Engineer: What is the starting design, and how does it sit on the target?
The target is a DUF7718 domain-containing protein from Halobacteria: MERFDSSDLGDYRGDTYLLVGFVEPDPHEYDEFDPAEDAVNYGWTLVQKAESPLDENVEIARMDTRHGQPHLDKEYLPRGTNEERKIFLEDGYSFERMRDYLLENWQKFADLHIHYNE
The binder is a 74-residue minibinder: MSEEFLKKIEEAKKLLEKLAEKYKKKGKEAKVLVIIREDSKGRLVAYVQLFVKDEDGDWRPKSVFSIEDEEAEQ

The two are predicted to dock like this:
């Protein structure tokens, strides 16, 4: 298991998307590592890649366990939007389940991003 | 793994390390990592990724080079 992970999701409606995973602390320093028992934080960020690699990516959605409870952050919402940005998830929502959820729904999140920001 | 692939990775690292220094001068933590994956066809892809720590302590993926090894050797 790697401390960070990155996967290209492909092109969609003129943009390219990336899924970036993270685990704290670094699992590579351990013989056995279970994010559910050993991680202090883990999660995934869905990113729209900038056209130039030196420009900043745009975060669309994020799932992580910071603050002790799994949650989904709706990064696609513009600031000042009258909608709940953070959705809390059930306890024990796993690193792999977060990855699978974002893999299954990334185009829906891309559509939401386009809707709210165009 | 081709020599051109490795050179592209090193060039990308240098560019993002310079960008990371700009964030560090603003008092932020930043780091550049190289993540190499193999796709379903055995082709290597390198992600040279800049992470910057935000005000809440969360690492954010700011910039990325995606580099494909055009010489699929095996």
């Amino acid at each position: 298991m790697e401390r960070f992970d990155s996967s290209d999701l492909g092109d969609y409606r003129g943009d390219t998307y990336l899924l970036v995973g993270f685990v704290e602390p670094d699992p590579h320093e351990y013989d056995e590592f279970d994010p559910a028992e050993d991680a202090v934080n883990y999660g995934w960020t869905l990113v729209q890649k900038a056209e130039s690699p030196l420009d900043e990516n745009v975060e669309i959605a994020r799932m992580d366990t910071r603050h002790g409870q799994p949650h989904l952050d709706k990064e696609y919402l513009p600031r000042g939007t009258n909608e709940e940005r953070k959705i809390f998830l059930e306890d024990g929502y796993s690193f792999e389940r977060m990855r699978d959820y974002l893999l299954e729904n990334w185009q829906k999140f891309a559509d939401l991003h386009i809707h709210y920001n165009e | 793994m081709s020599e051109e692939f490795l050179k592209k990775i090193e060039e990308a690292k240098k560019l993002l390390e310079k960008l990371a220094e700009k964030y560090k001068k603003k008092g932020k933590e930043a780091k550049v990592l190289v993540i190499i994956r193999e796709d379903s066809k055995g082709r290597l892809v390198a992600y040279v990724q800049l992470f910057v720590k935000d005000e809440d302590g969360d690492w954010r993926p700011k910039s990325v080079f995606s580099i494909e090894d055009e010489e699929a050797e095996q």

Analyst: Its three strands lie against the target's sheet and neighboring loops. The first covers target Phe4 and Asp5, the second reaches Leu18 and Val20, and the third forms backbone hydrogen bonds with target Asn57. All structures here are modeled, so every effect on binding is a prediction, not a measurement.

Engineer: What does the first trial, Gln49Phe in strand 2, do?

Analyst: It is predicted to improve binding. Glutamine only grazes target Ser6, Leu18 and Val20, whereas phenylalanine packs against them, probably suiting this largely nonpolar patch better. This design becomes the parent.

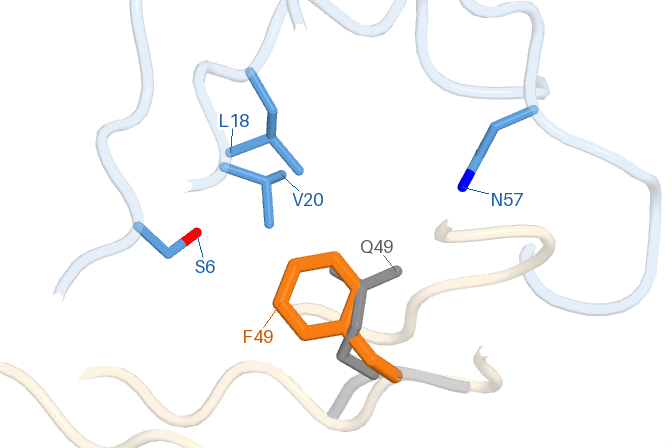
Gln49Phe beside target Ser6, Leu18 and Val20, with the old side chain gray, the new one orange and target residues blue. Here and below, any dashes link polar atoms that lie close in one sampled model; the text counts only contacts that most of the models share.

Engineer: And Leu19Tyr, in helix 1?

Analyst: The mutation is predicted to be harmless, but no gain. Tyrosine rests on target Leu54, which leucine hardly reaches, yet that contact seems to add little. The parent stays.

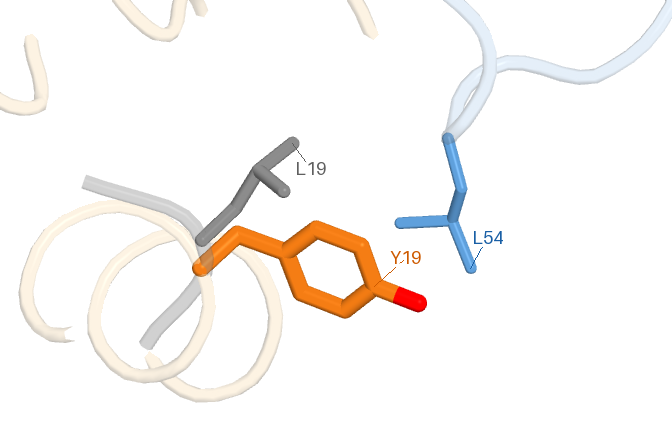
Leu19Tyr near target Leu54.

Engineer: How does Val64Ile fare in strand 3?

Analyst: It is predicted to weaken binding sharply. Valine packs on target Leu18 and Lys49; isoleucine trades Lys49 for Asn57. Binder Phe49 also leaves target Ser6, and binder Asp58 loses contacts with target Arg62 and Arg66. The extra carbon may disturb how the sheet seats.

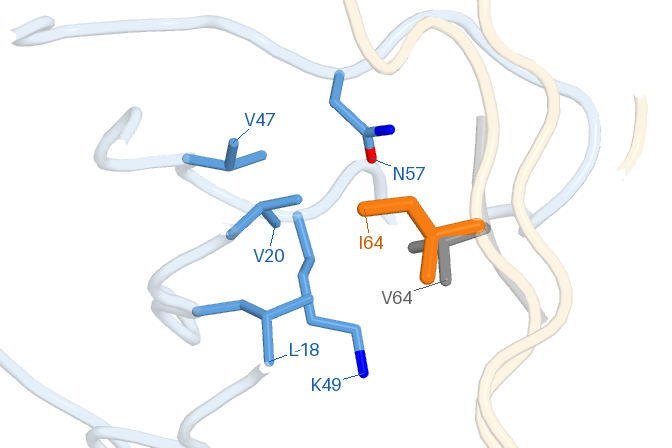
Val64Ile among target Leu18, Lys49 and Asn57.

Engineer: What about Asp58Tyr+Ser63Thr, on the same strand?

Analyst: The pair is predicted to be harmful. Tyr58 packs on target Phe22 and hydrogen-bonds to Thr45, but gives up aspartate's salt bridges to target Arg62 and Arg66. Thr63 loses serine's hydrogen bond to the target's Asp55 backbone. Either loss could be responsible.

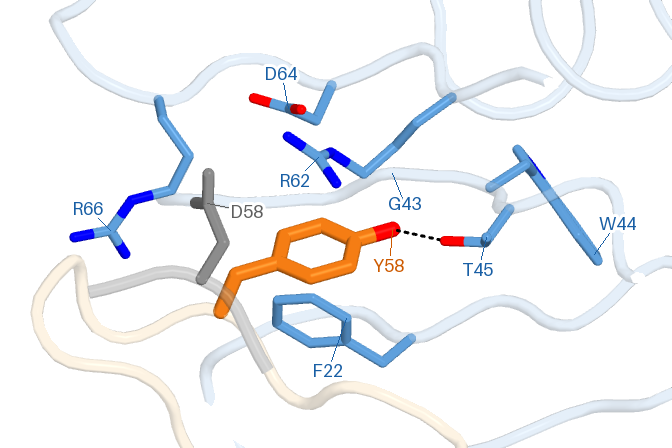
Asp58Tyr with target Phe22, Thr45, Arg62 and Arg66.

Engineer: What happens with Phe51Tyr+Phe65Met, in strands 2 and 3?

Analyst: Together they are predicted to impair binding severely. Tyr51 loses phenylalanine's packing on target Val20. Met65 keeps target Pro53 but releases Leu54, which binder Leu15 picks up. Both sites may prefer a nonpolar ring, though their effects cannot be separated.

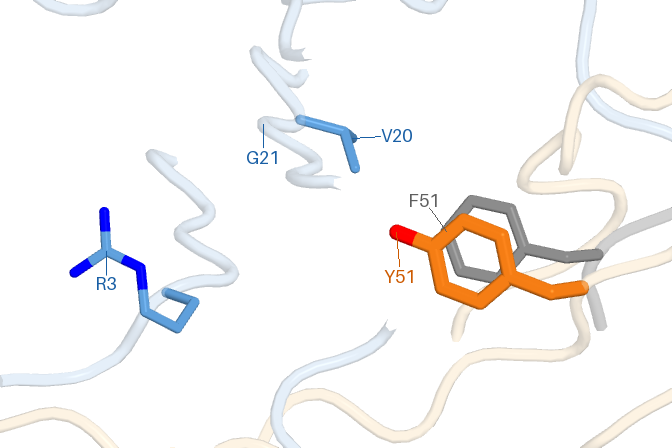
Phe51Tyr beside target Val20 and Gly21.

Engineer: And Phe65Tyr alone?

Analyst: A large drop is predicted, so this mutation is strongly harmful. Tyrosine also holds target Pro53 without Leu54. Its hydroxyl may fit poorly against this nonpolar loop surface, although the small contact change does not fully explain the size of the effect.

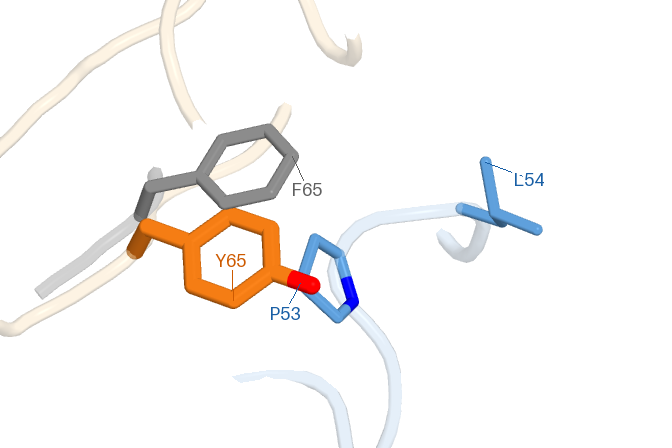
Phe65Tyr beside target Pro53 and Leu54.

Engineer: What does Ser66Asp do, next along strand 3?

Analyst: Predicted binding is essentially unchanged. A salt bridge replaces serine's hydrogen bond to target Lys49, so either polar partner seems adequate. The parent keeps serine.

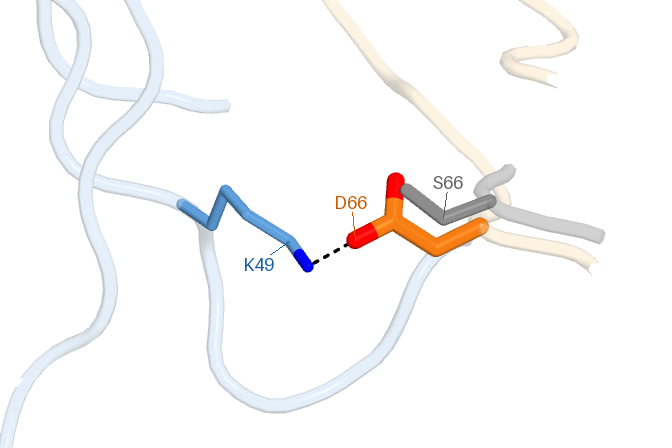
Ser66Asp facing target Lys49.

Engineer: How about Ile35Phe+Lys62Leu, in strands 1 and 3?

Analyst: This trial is predicted to diminish binding. Ile35 only brushes target Ser6 in the parent, while Phe35 packs on Phe4 and Asp5. Leu62 retains lysine's backbone bonds to target Asn57. However, binder Asp58 loses its bridge to target Arg62 and its packing on Arg66, which may outweigh the gain.

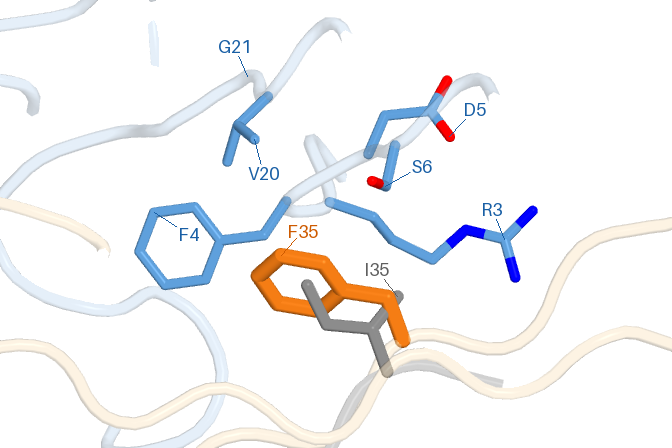
Ile35Phe near target Phe4, Asp5 and Ser6.

Engineer: What comes of Arg60Ser, in strand 3?

Analyst: It is predicted to be neutral, and the parent stands. Arginine forms salt bridges with target Glu59 and Glu75; serine just hydrogen-bonds to Glu59. Removing a positive charge beside target Arg62 may offset the lost bridges.

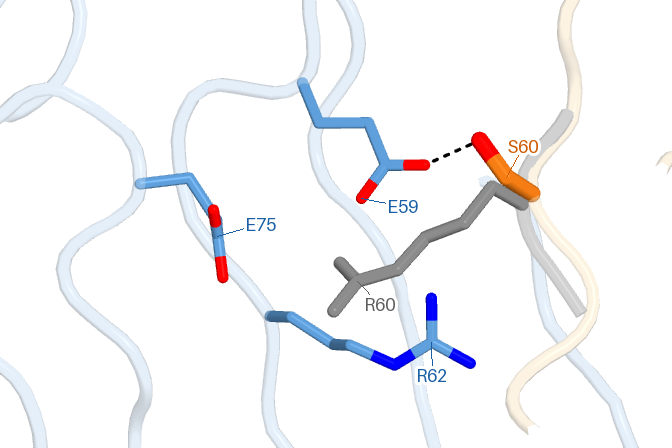
Arg60Ser with target Glu59, Arg62 and Glu75.

Engineer: And Ile35Gln+Gly57Gln, again in strands 1 and 3?

Analyst: The combination is predicted to weaken binding. Gln35 adds hydrogen bonds to target Ser6 and the Phe4 backbone, but Gln57 loses glycine's backbone bond to target Arg66. Glycine may allow a backbone shape that glutamine resists, though neither mutation appears alone.

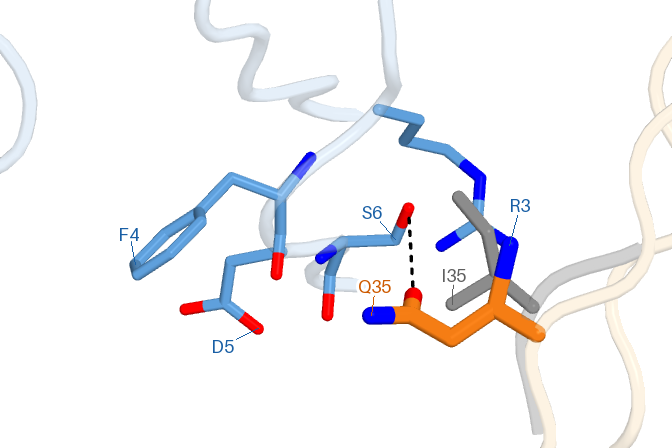
Ile35Gln beside target Phe4, Asp5 and Ser6.

Engineer: What is the outcome for Phe51Tyr+Arg60Met?

Analyst: They are predicted to impair binding. Tyr51 again slips from target Val20. Met60 keeps packing on target Glu59 and Arg62 but cannot form salt bridges, and binder Pro61 leaves target Thr45. Since serine is tolerated at 60, Tyr51 is the likelier cause, though methionine may contribute.

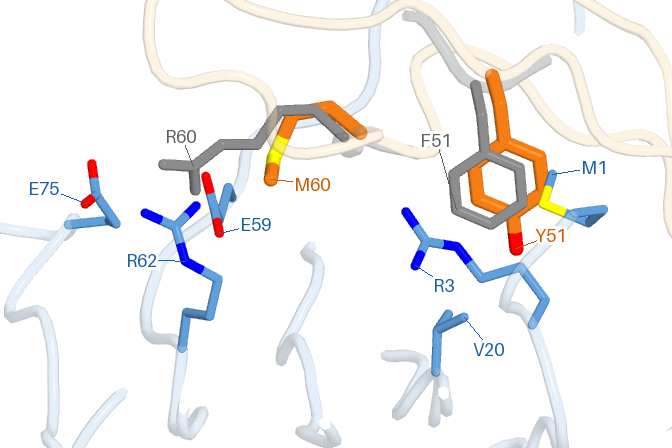
Arg60Met and Phe51Tyr with target Val20, Glu59, Arg62 and Glu75.

Engineer: How does Leu15Phe do in helix 1?

Analyst: It is predicted to be harmless, without displacing the parent. Leucine scarcely meets target Leu54, while phenylalanine packs on Pro53 and Leu54. Binder Phe65 loses Leu54 in turn, so one ring may simply be standing in for another.

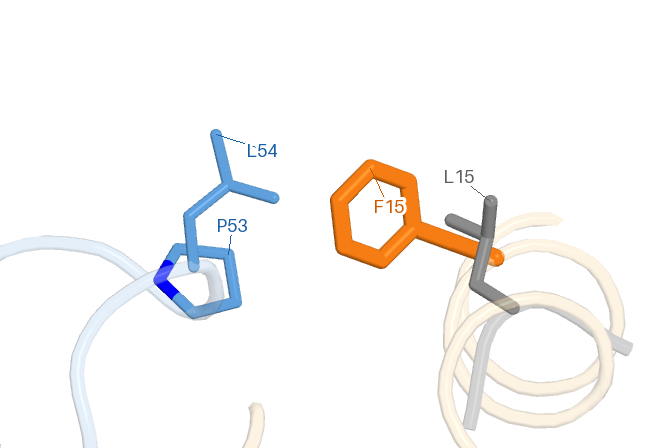
Leu15Phe beside target Pro53 and Leu54.

Engineer: What about Phe51Leu+Arg60Met?

Analyst: This pairing is predicted to be harmful. Leu51 packs on target Phe4 instead of Val20, and Met60 retains only packing on target Glu59. Every replacement of Phe51 loosens the Val20 contact, suggesting that it matters, but each comes with another mutation.

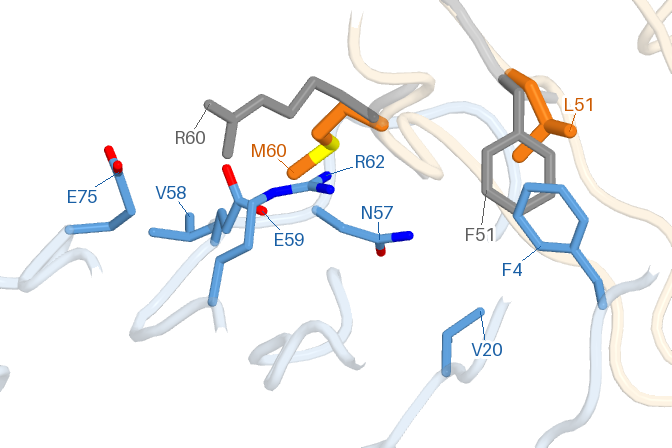
Arg60Met and Phe51Leu with target Phe4, Val20, Glu59 and Arg62.

Engineer: And Arg37His+Gly57Ser, in strands 1 and 3?

Analyst: These are predicted to diminish binding. Histidine, shorter and mostly uncharged, loses arginine's salt bridge to target Asp5 and its hydrogen bond to the Ser6 backbone. Ser57 preserves the backbone bond to target Arg66, so the contacts point toward position 37 without isolating it.

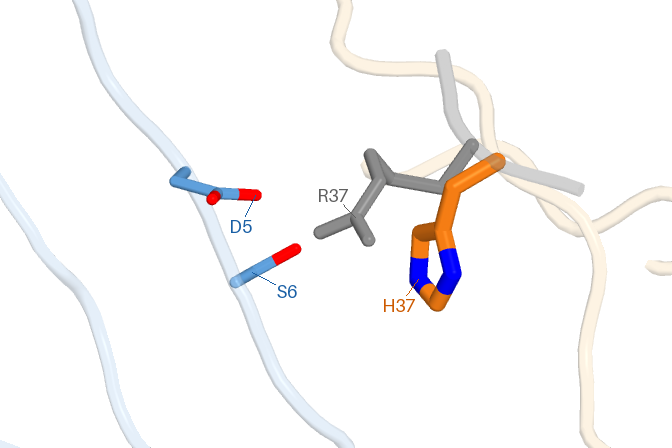
Arg37His near target Asp5 and Ser6.

Engineer: What does Lys31Gly+Tyr47Trp do, in strands 1 and 2?

Analyst: It is predicted to boost binding, and both mutations enter the parent. Tyr47 packs on target Ser6 and Leu18; the broader tryptophan spans Ser6, Ser7 and Asp8 and hydrogen-bonds to Asp8. Neither lysine nor glycine at 31 makes steady target contact. The ring is a plausible source of the gain, but the credit belongs to the pair.

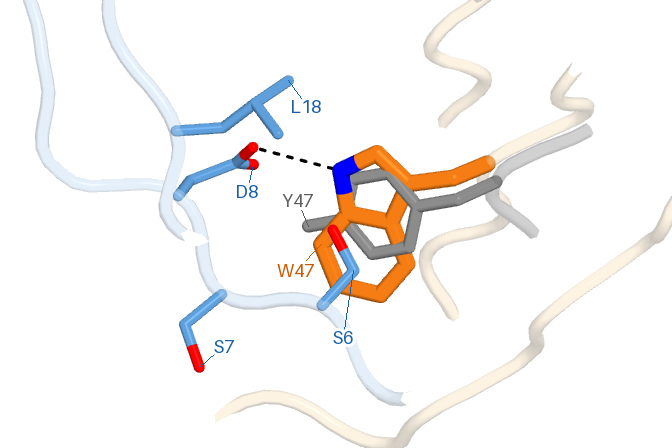
Tyr47Trp against target Ser6, Ser7, Asp8 and Leu18.

Engineer: What about Trp47Phe+Asp56Tyr, in strand 2 and a loop?

Analyst: The prediction is neutral, so the parent is retained. Phe47 loses the hydrogen bond to target Asp8 but covers the same stretch and adds Leu18. Position 56 only skims target Arg66 with either residue. Aromatic coverage may matter more than that hydrogen bond.

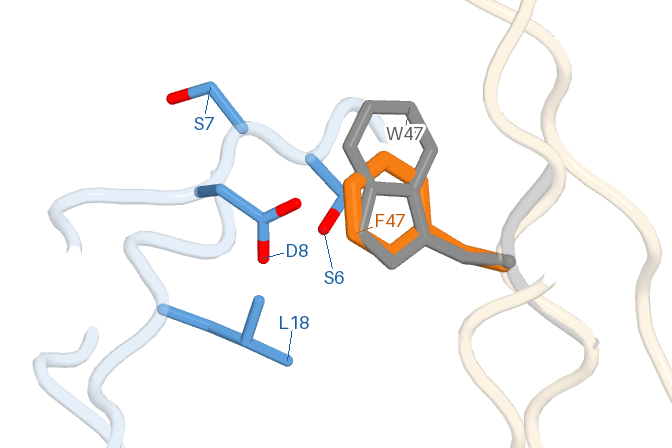
Trp47Phe against target Ser6, Ser7, Asp8 and Leu18.

Engineer: Which design is best overall?

Analyst: The one carrying Lys31Gly+Tyr47Trp+Gln49Phe, which is predicted to strengthen binding greatly over the start and has a confidently modeled interface. Its sequence is: MSEEFLKKIEEAKKLLEKLAEKYKKKGKEAGVLVIIREDSKGRLVAWVFLFVKDEDGDWRPKSVFSIEDEEAEQ

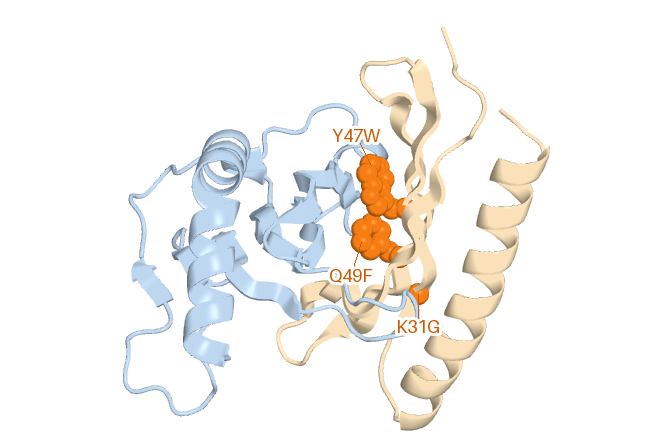
The final complex, with the target pale blue, the binder pale orange and side chains that differ from the start as orange spheres.

Engineer: What does this target want from a binder?

Analyst: The predictions favor an aromatic row on strand 2: tryptophan or perhaps phenylalanine at 47 over target Ser6 to Asp8, Phe49 over target Leu18 and Val20, and probably Phe51 beside Val20. On strand 3 they favor compact Val64 and Phe65 against the target's Pro53 and Leu54, with the backbone paired to target Asn57.

Less certainly, they support keeping binder Arg37 opposite target Asp5 and binder Asp58 opposite target Arg62 and Arg66, along with binder Ile35 and Gly57. Binder positions 15, 19, 60 and 66 each tolerate the single mutation tried, without gain. The clearest things to avoid are isoleucine at 64 and tyrosine at 65, and new contacts elsewhere appear to be a poor trade when they loosen the existing packing or the Asp58 salt bridges.